The target is the bacterial [ribosomal protein bS18]-alanine N-acetyltransferase.

Target sequence: MIIRKAALNDLELIYEMEKRIFNDSWTKEAIEDELKRKRHSLNLIAEVNGIIIGYFFAHLVEGEAHILNIAIDIPFQHQGRGNQFLDQILENYLQYADVYLEVKRSNFPAINLYLNFGFEEIDIRNEYYSDGEDAVIMVKKVKTHGLVSSKR

Starting binder: GIDARPKSPDDASPYVQFGFARKLIRNEEAPVDDTIYFIRRGLSAGKNEIERLRRRGDDPEEIERLERKYRILLRYLKIFLRKRAAQ

Predicted starting complex, target first:
Amino acid sequence: MIIRKAALNDLELIYEMEKRIFNDSWTKEAIEDELKRKRHSLNLIAEVNGIIIGYFFAHLVEGEAHILNIAIDIPFQHQGRGNQFLDQILENYLQYADVYLEVKRSNFPAINLYLNFGFEEIDIRNEYYSDGEDAVIMVKKVKTHGLVSSKR
Amino acid sequence: GIDARPKSPDDASPYVQFGFARKLIRNEEAPVDDTIYFIRRGLSAGKNEIERLRRRGDDPEEIERLERKYRILLRYLKIFLRKRAAQ
Repeated sequence: MIIRKAALNDLELIYEMEKRIFNDSWTKEAIEDELKRKRHSLNLIAEVNGIIIGYFFAHLVEGEAHILNIAIDIPFQHQGRGNQFLDQILENYLQYADVYLEVKRSNFPAINLYLNFGFEEIDIRNEYYSDGEDAVIMVKKVKTHGLVSSKR
Repeated sequence: GIDARPKSPDDASPYVQFGFARKLIRNEEAPVDDTIYFIRRGLSAGKNEIERLRRRGDDPEEIERLERKYRILLRYLKIFLRKRAAQ
């Protein structure tokens, strides 16, 4: 899997994937607005064998990240691709950040995946989604450094 | 199954978004437009959460706490809009 920064030229492809994946998709304008952000953002595309298979949007401010959207396109789901995508994002881009996200409470596969990556449930937003489902707020805390820096 | 997102960018958790806004307000090196952006995100998230809690009849102390933070952000929005206009 190759991960690259998303760019404005990816807008149409991301929007088509978003519409396929979600019944309550983000608007094209919302995706465009996030793609235009230069600072305090981390927007990524996942590719496998030259095929774009997924996307990621996050805000990143002073060692804290908030995942706003992460998805794998329908033809590539249920093949471990989401696990691989998240693993590479956390390892290569977010190893020094506390990471927050919202996930549907009924999405047990996603919640279990995040638990395996070291996320913890910290809150529930009852009746948050438009279909009346609860949201679970999860966080992965960066490990506290137990050593005092040497004087160099 | 990896899908994780708020309902929309404007409905993200106020717990996180107020924190981002506060961090940028305190950062004198941050571009004014970035600070305004995150203040507006915090205001949207706060308003939506207050409305959600009111509909449910939930904890009035939590609503009052969110309203106080919302009013603080609204004052900072006015401050930073004036800063931008002076540039």

All structures and binding effects here, however believable, are computed rather than measured.

The first variant is Phe38His, in the binder's second helix, where phenylalanine rests against the target's His40, His59 and Val61. From what the model says, Phe38His likely diminishes binding. Histidine keeps only the His59 contact, so the smaller, more polar ring probably covers this patch less well.

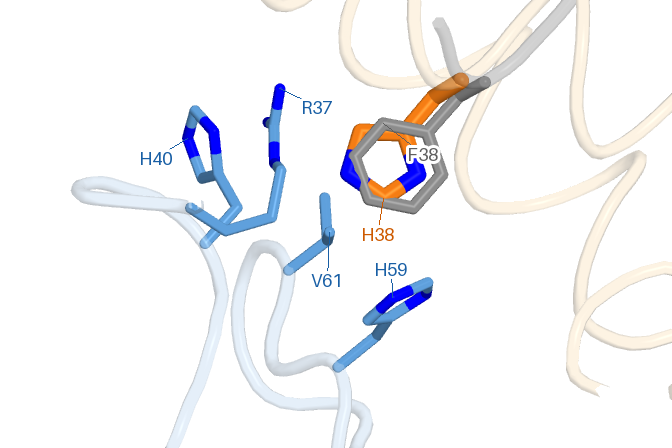
Phe38His with target His40, His59 and Val61, showing the old side chain in gray, the new in orange and target residues in blue. Here and below, any dashes link polar atoms that lie close in one sampled model; a bond that most other predictions lack is treated as absent in the text.

Phe38Tyr alters the same ring, facing the same residues. If it is introduced, binding is expected to improve. Tyrosine preserves that packing and adds a hydrogen bond to target His59, the likely source of the gain. Phe38Tyr joins the parent sequence, the best design so far, on which each new variant is built.

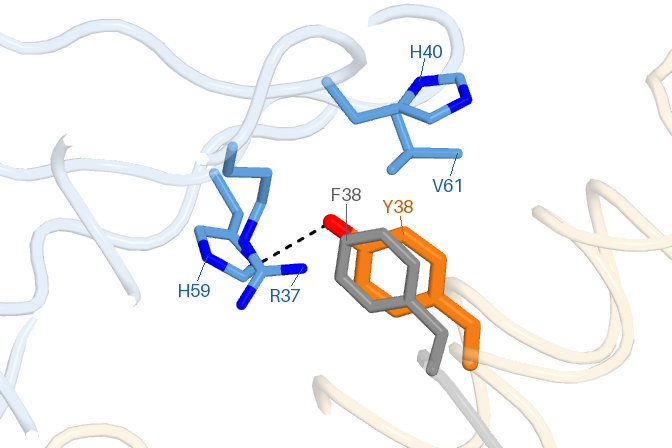
Phe38Tyr with target His40, His59 and Val61.

Gly1Glu changes the binder's N-terminus, where glycine only grazes target His78, Pro109 and Ala110. In silico, affinity is on par with the parent sequence, so glycine stays. Glutamate meets target Gln77 and hydrogen-bonds to the backbones of His78, Gly82 and Ala110, but the cost of desolvating it may cancel the benefit.

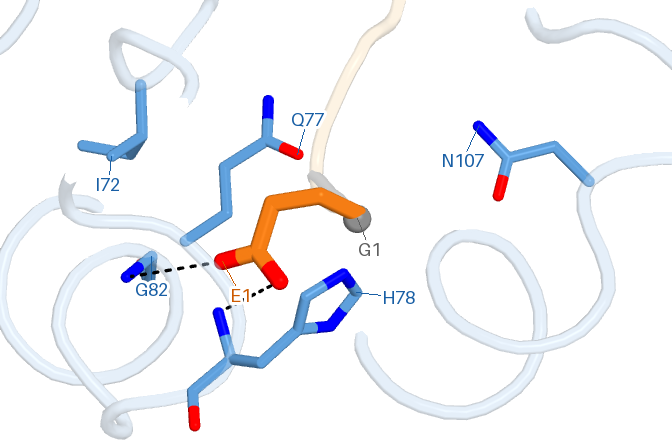
Gly1Glu with target Gln77, His78 and Gly82.

Asn27Tyr replaces a loop residue that touches and hydrogen-bonds to target Glu62. Predicted binding resembles that of the parent sequence, which is kept. Tyrosine hardly reaches Glu62, suggesting that the asparagine's bond is dispensable or that a new salt bridge from binder Lys23 to target Glu64 compensates.

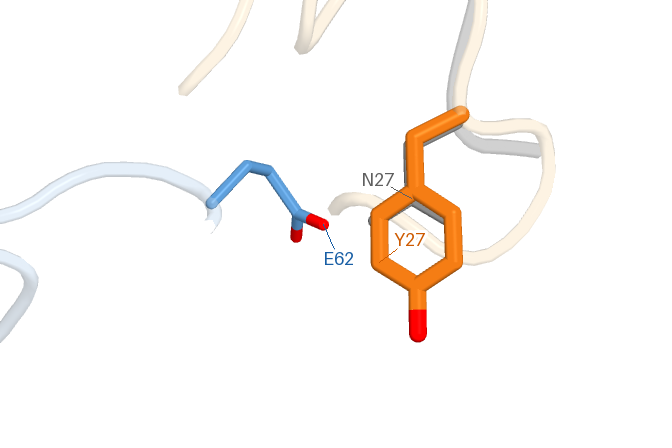
Asn27Tyr with target Glu62.

Gly1Phe returns to the lightly engaged terminal glycine. With this change, the modelled binder holds the target more loosely. The ring lies against target Ile72 and Gly82, while binder Ile2 loses its contact with target Ala71 and its backbone hydrogen bond to Tyr114. The added bulk may displace its neighbor.

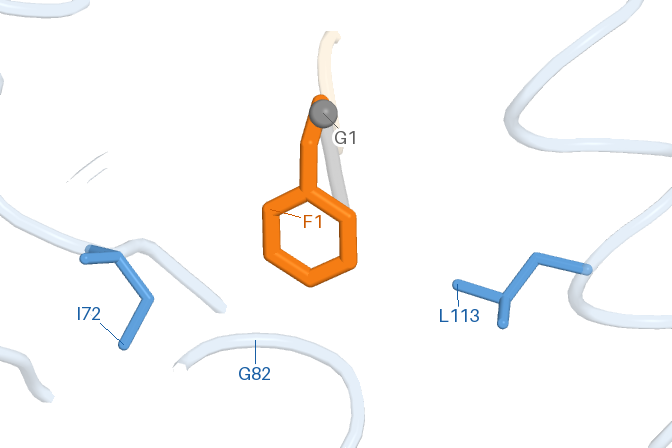
Gly1Phe with target Ile72, Gly82 and Leu113.

Pro6Met falls in the binder's long N-terminal loop, where proline touches target Leu68 and Tyr128 and its backbone hydrogen-bonds to Trp26. Were the binder to take on Pro6Met, the predicted result would be weaker binding. Methionine trades Tyr128 for target His66 and adds a backbone bond to Leu68, but binder Lys7 and Asp11 lose hydrogen bonds. Proline's rigidity probably keeps the loop in register.

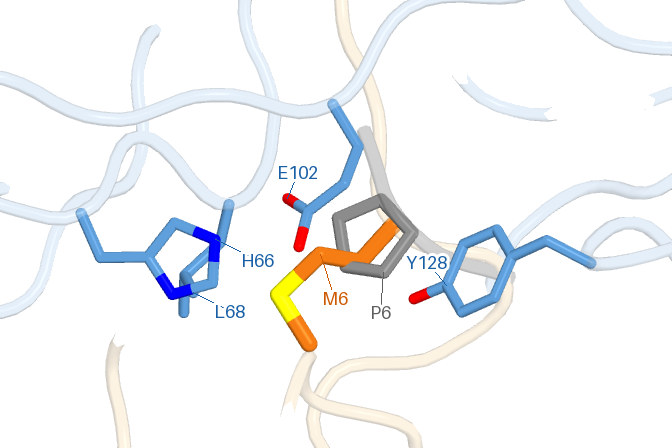
Pro6Met with target His66, Leu68 and Tyr128.

Lys23Ala shortens a first-helix residue that lies along target Val61, Glu62 and Glu64 and hydrogen-bonds to the Glu62 backbone. According to the model, it likely diminishes binding greatly. Alanine merely touches Glu62, and presumably lacks the reach and charge this acidic patch prefers.

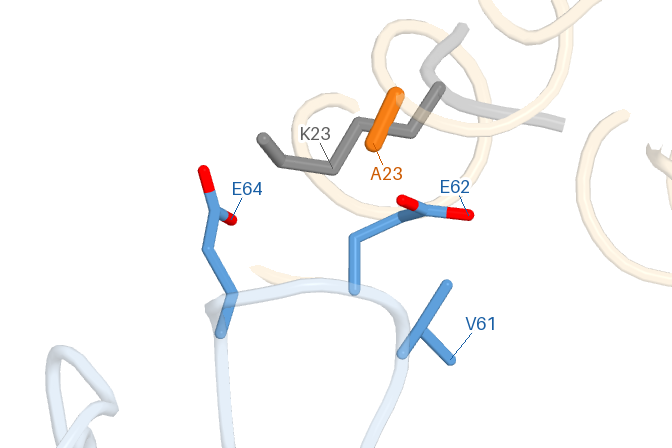
Lys23Ala with target Val61, Glu62 and Glu64.

Arg5Lys changes a loop residue that nestles among target Phe22, Trp26 and Asn69, forms a salt bridge with Glu18, and hydrogen-bonds to Asp24, Glu102 and Tyr129. If lysine is introduced, binding is predicted to improve. Those interactions all survive, and binder Asp3, Ala4 and Lys7 gain contacts with target Ile21, Val103 and Asp24, respectively. The slimmer cation may let the loop settle closer. Arg5Lys is carried forward with Phe38Tyr.

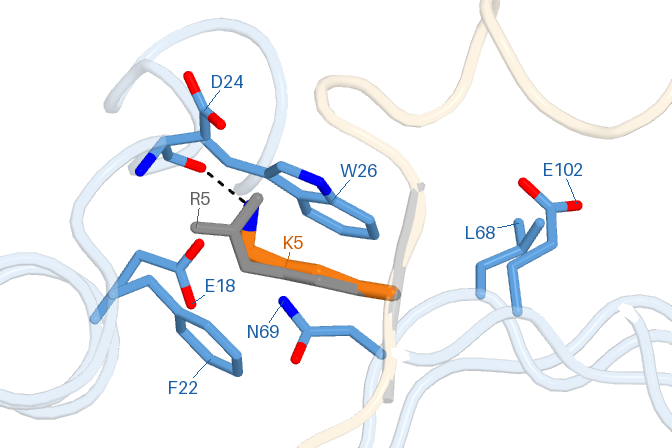
Arg5Lys with target Glu18, Phe22, Asp24 and Trp26.

Ile2Leu moves a branch on the side chain seated against target Ile70, Ile72, Gly82 and Tyr114. In silico, affinity declines relative to the updated parent sequence. Leucine reaches target Leu113 instead of Ile72, and binder Asp3 loses its hydrogen bond to target Asn107. Shape seems to matter here as well as hydrophobicity.

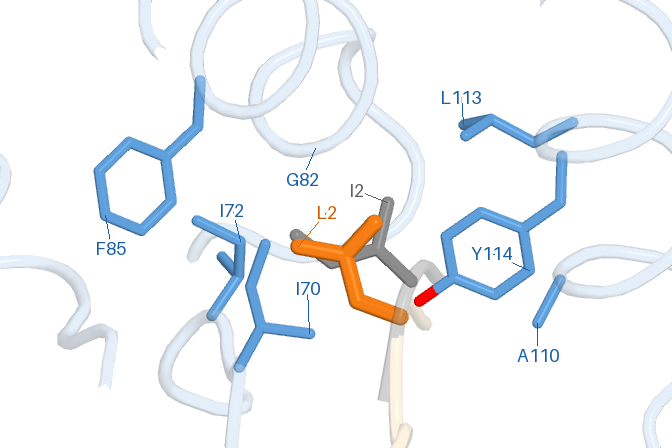
Ile2Leu with target Ile70, Ile72, Leu113 and Tyr114.

Leu24Gly removes a first-helix side chain that leans on target Val61. Computed binding trails far behind that of the parent sequence. The model cannot place this variant reliably, so its contacts are unknown. Lost hydrophobic packing and glycine's tendency to destabilize helices are both plausible causes.

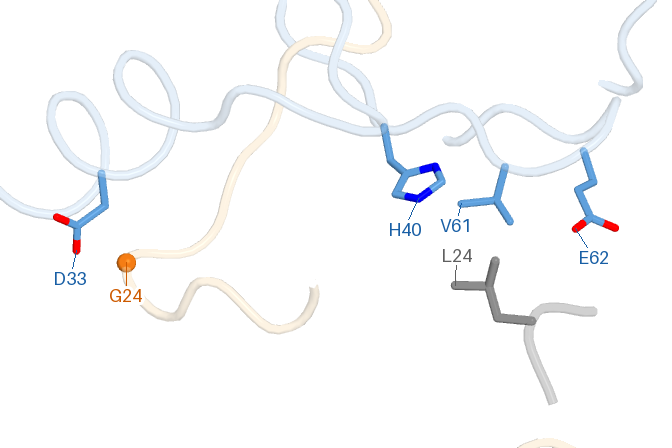
Leu24Gly, overlaid on the parent sequence's pose, with target His40, Val61 and Glu62.

Lys23Met revisits the lysine that now contacts target Glu62 and Glu64 and bonds to the Glu62 backbone. Once methionine is in place, the binder is predicted to bind much more loosely. It packs against target Val61, Glu62 and Glu64 but makes no hydrogen bond. Taken with Lys23Ala, this suggests that the charged amino group is what counts.

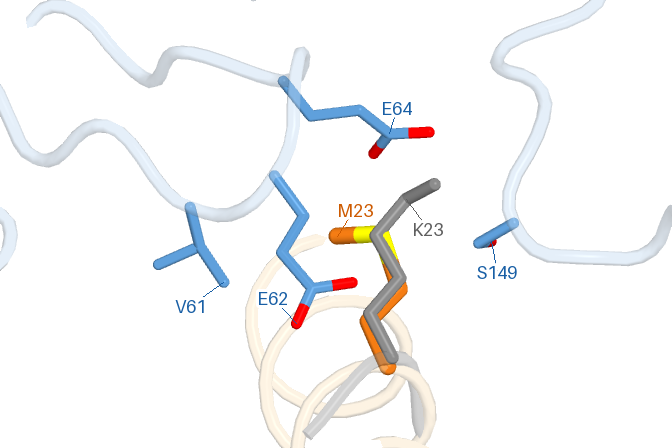
Lys23Met with target Val61, Glu62 and Glu64.

Ala4Glu changes a loop residue that touches target Val103 and Tyr114 and pairs backbone to backbone with Ile70. Were the binder to take it on, a large loss of binding would be expected. Glutamate contacts target Val103, Lys104 and Asn107, but the Ile70 pairing disappears, as does that between binder Lys5 and target Glu102. The longer, charged side chain probably pries the loop away.

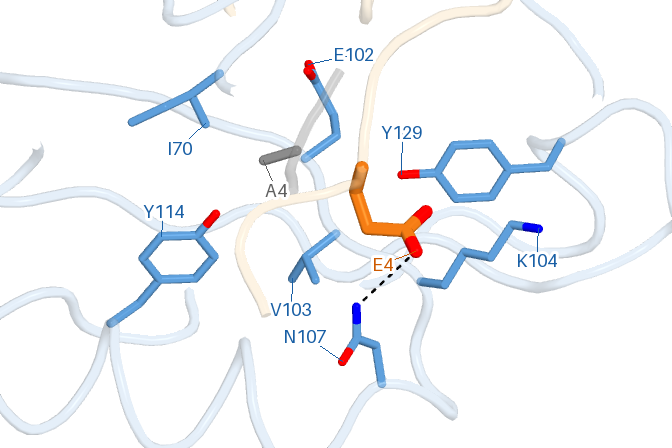
Ala4Glu with target Ile70, Val103, Lys104 and Asn107.

Ile2Ala trims the isoleucine lying among target Ile70, Ile72, Gly82 and Tyr114. The model indicates that this likely weakens binding. Alanine, like leucine, misses Ile72, and binder Asp3 and Ala4 again shed contacts, which suggests that isoleucine's fit helps position its neighbors.

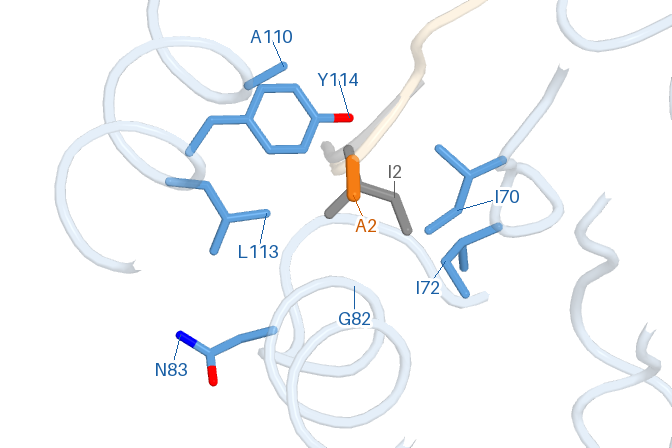
Ile2Ala with target Ile70, Ile72, Gly82 and Tyr114.

Pro9Phe replaces a loop proline resting on target Trp26, Ala30 and Glu34. If it is introduced, predicted binding weakens sharply. Phenylalanine touches the same residues, so local contacts do not explain the result. Binder Ile2 and Asp3 lose interactions, hinting at a wider shift in the loop.

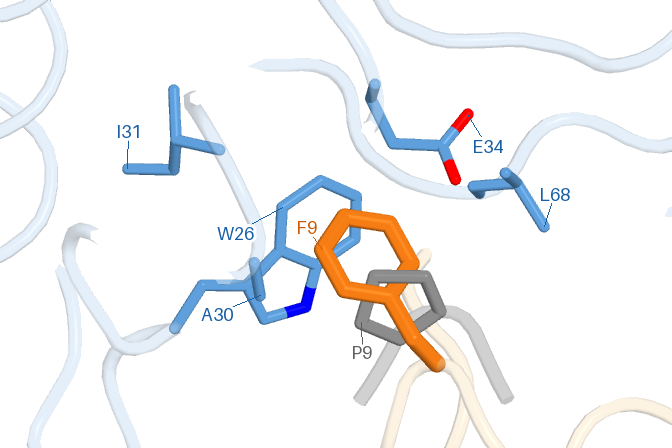
Pro9Phe with target Trp26, Ala30 and Glu34.

Tyr38Leu swaps out the tyrosine that covers target His40, His59 and Val61 and, at this stage, hydrogen-bonds to Arg37 and His59. In silico, affinity falls far below that of the parent sequence. Leucine retains only Val61. Across the residues tried here, a large aromatic ring with a hydroxyl appears to suit this partly polar surface best.

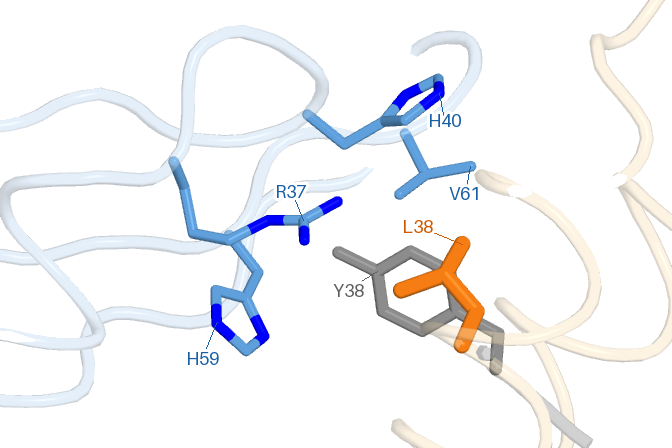
Tyr38Leu with target Arg37, His40, His59 and Val61.

Ser13Tyr sits just before the first helix, where serine offers only a backbone hydrogen bond to target Glu102. Modelled binding surpasses that of the parent sequence. Tyrosine keeps that bond, packs against target Glu102, Asp123, Arg125 and Ile137, and hydrogen-bonds to Asp123. It apparently fills unused space without disturbing the loop, and Ser13Tyr is carried forward.

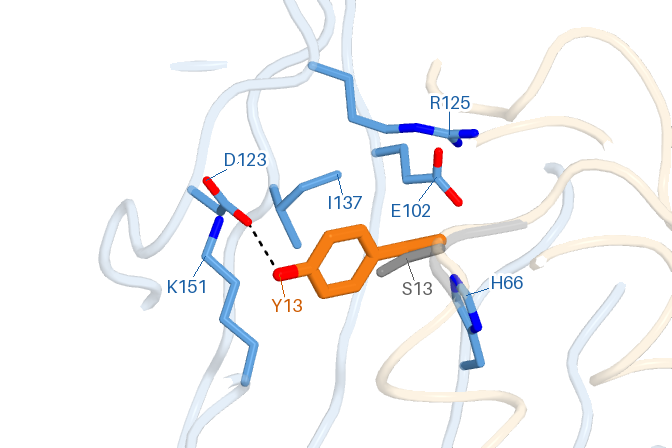
Ser13Tyr with target Glu102, Asp123, Arg125 and Ile137.

Lys7Tyr changes a loop lysine that contacts target Asp24, Tyr128 and Tyr129 and bonds to Tyr128 through both backbone and side chain. With tyrosine in place, the binder is expected to bind more loosely than the new parent sequence. The side-chain bond and Tyr129 contact vanish, and losing a positive charge near Asp24 may also hurt.

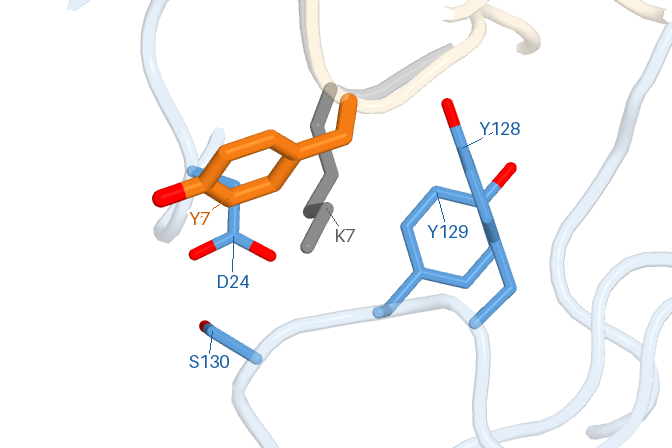
Lys7Tyr with target Asp24, Tyr128 and Tyr129.

Arg65Tyr is in the third helix, where arginine touches target Arg152 and sits near the similarly charged Lys151. Were the binder to take it on, predicted binding would be about the same, so arginine stays. Tyrosine makes no lasting target contact, and any relief from repulsion may be offset by lost packing.

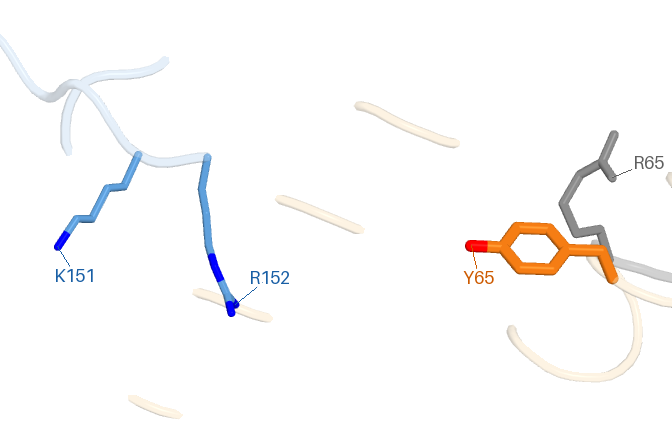
Arg65Tyr with target Lys151 and Arg152.

Glu62Asp shortens the binder's own Glu62, a third-helix residue that forms a salt bridge with target Lys151. From what the model says, it likely has little effect on binding, and it is not kept. Aspartate has no stable contact with the target, so that bridge probably contributes little.

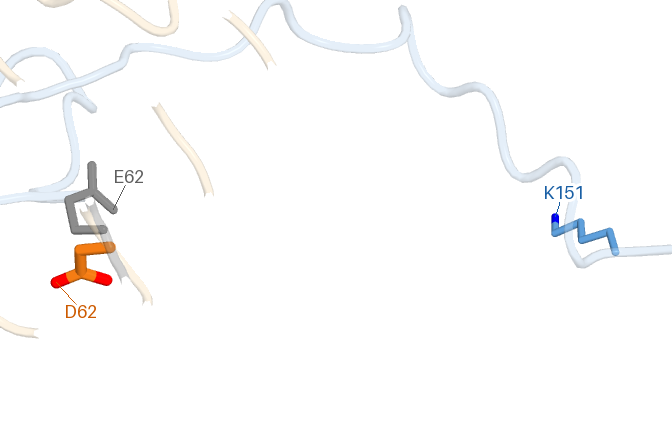
Binder Glu62Asp with target Lys151.

The best design overall combines Arg5Lys, Ser13Tyr and Phe38Tyr. It has a confidently modelled interface and is predicted to bind far better than the starting binder.

Final binder: GIDAKPKSPDDAYPYVQFGFARKLIRNEEAPVDDTIYYIRRGLSAGKNEIERLRRRGDDPEEIERLERKYRILLRYLKIFLRKRAAQ

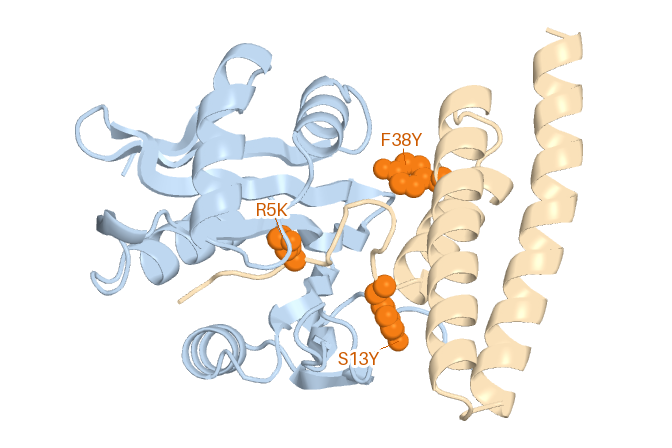
The final complex, with the target pale blue, the binder pale orange, and Arg5Lys, Ser13Tyr and Phe38Tyr as orange spheres.

Against this target, the predictions favor a closely fitted N-terminal loop. That means isoleucine at binder position 2 to reach target Ile72, a small residue at 4 to preserve backbone pairing, lysine at 5 by target Glu18 and Trp26, and lysine at 7 by target Tyr128. Prolines are preferred at 6 and 9, as is tyrosine at 13 for packing and a hydrogen bond to target Asp123.

On the helices, they favor lysine at 23 beside the target's acidic Glu62 and Glu64, a helix-forming hydrophobe such as leucine at 24, and tyrosine at 38 against target His59. Binder Phe20 and Asp34 also sit in this interface, though neither is varied. The changes tried at 27, 62 and 65 make little predicted difference. The ones to avoid are a bulky ring at 1, glutamate at 4, an uncharged residue at 23, glycine at 24, a smaller side chain at 38, and large hydrophobes in place of the prolines at 6 and 9.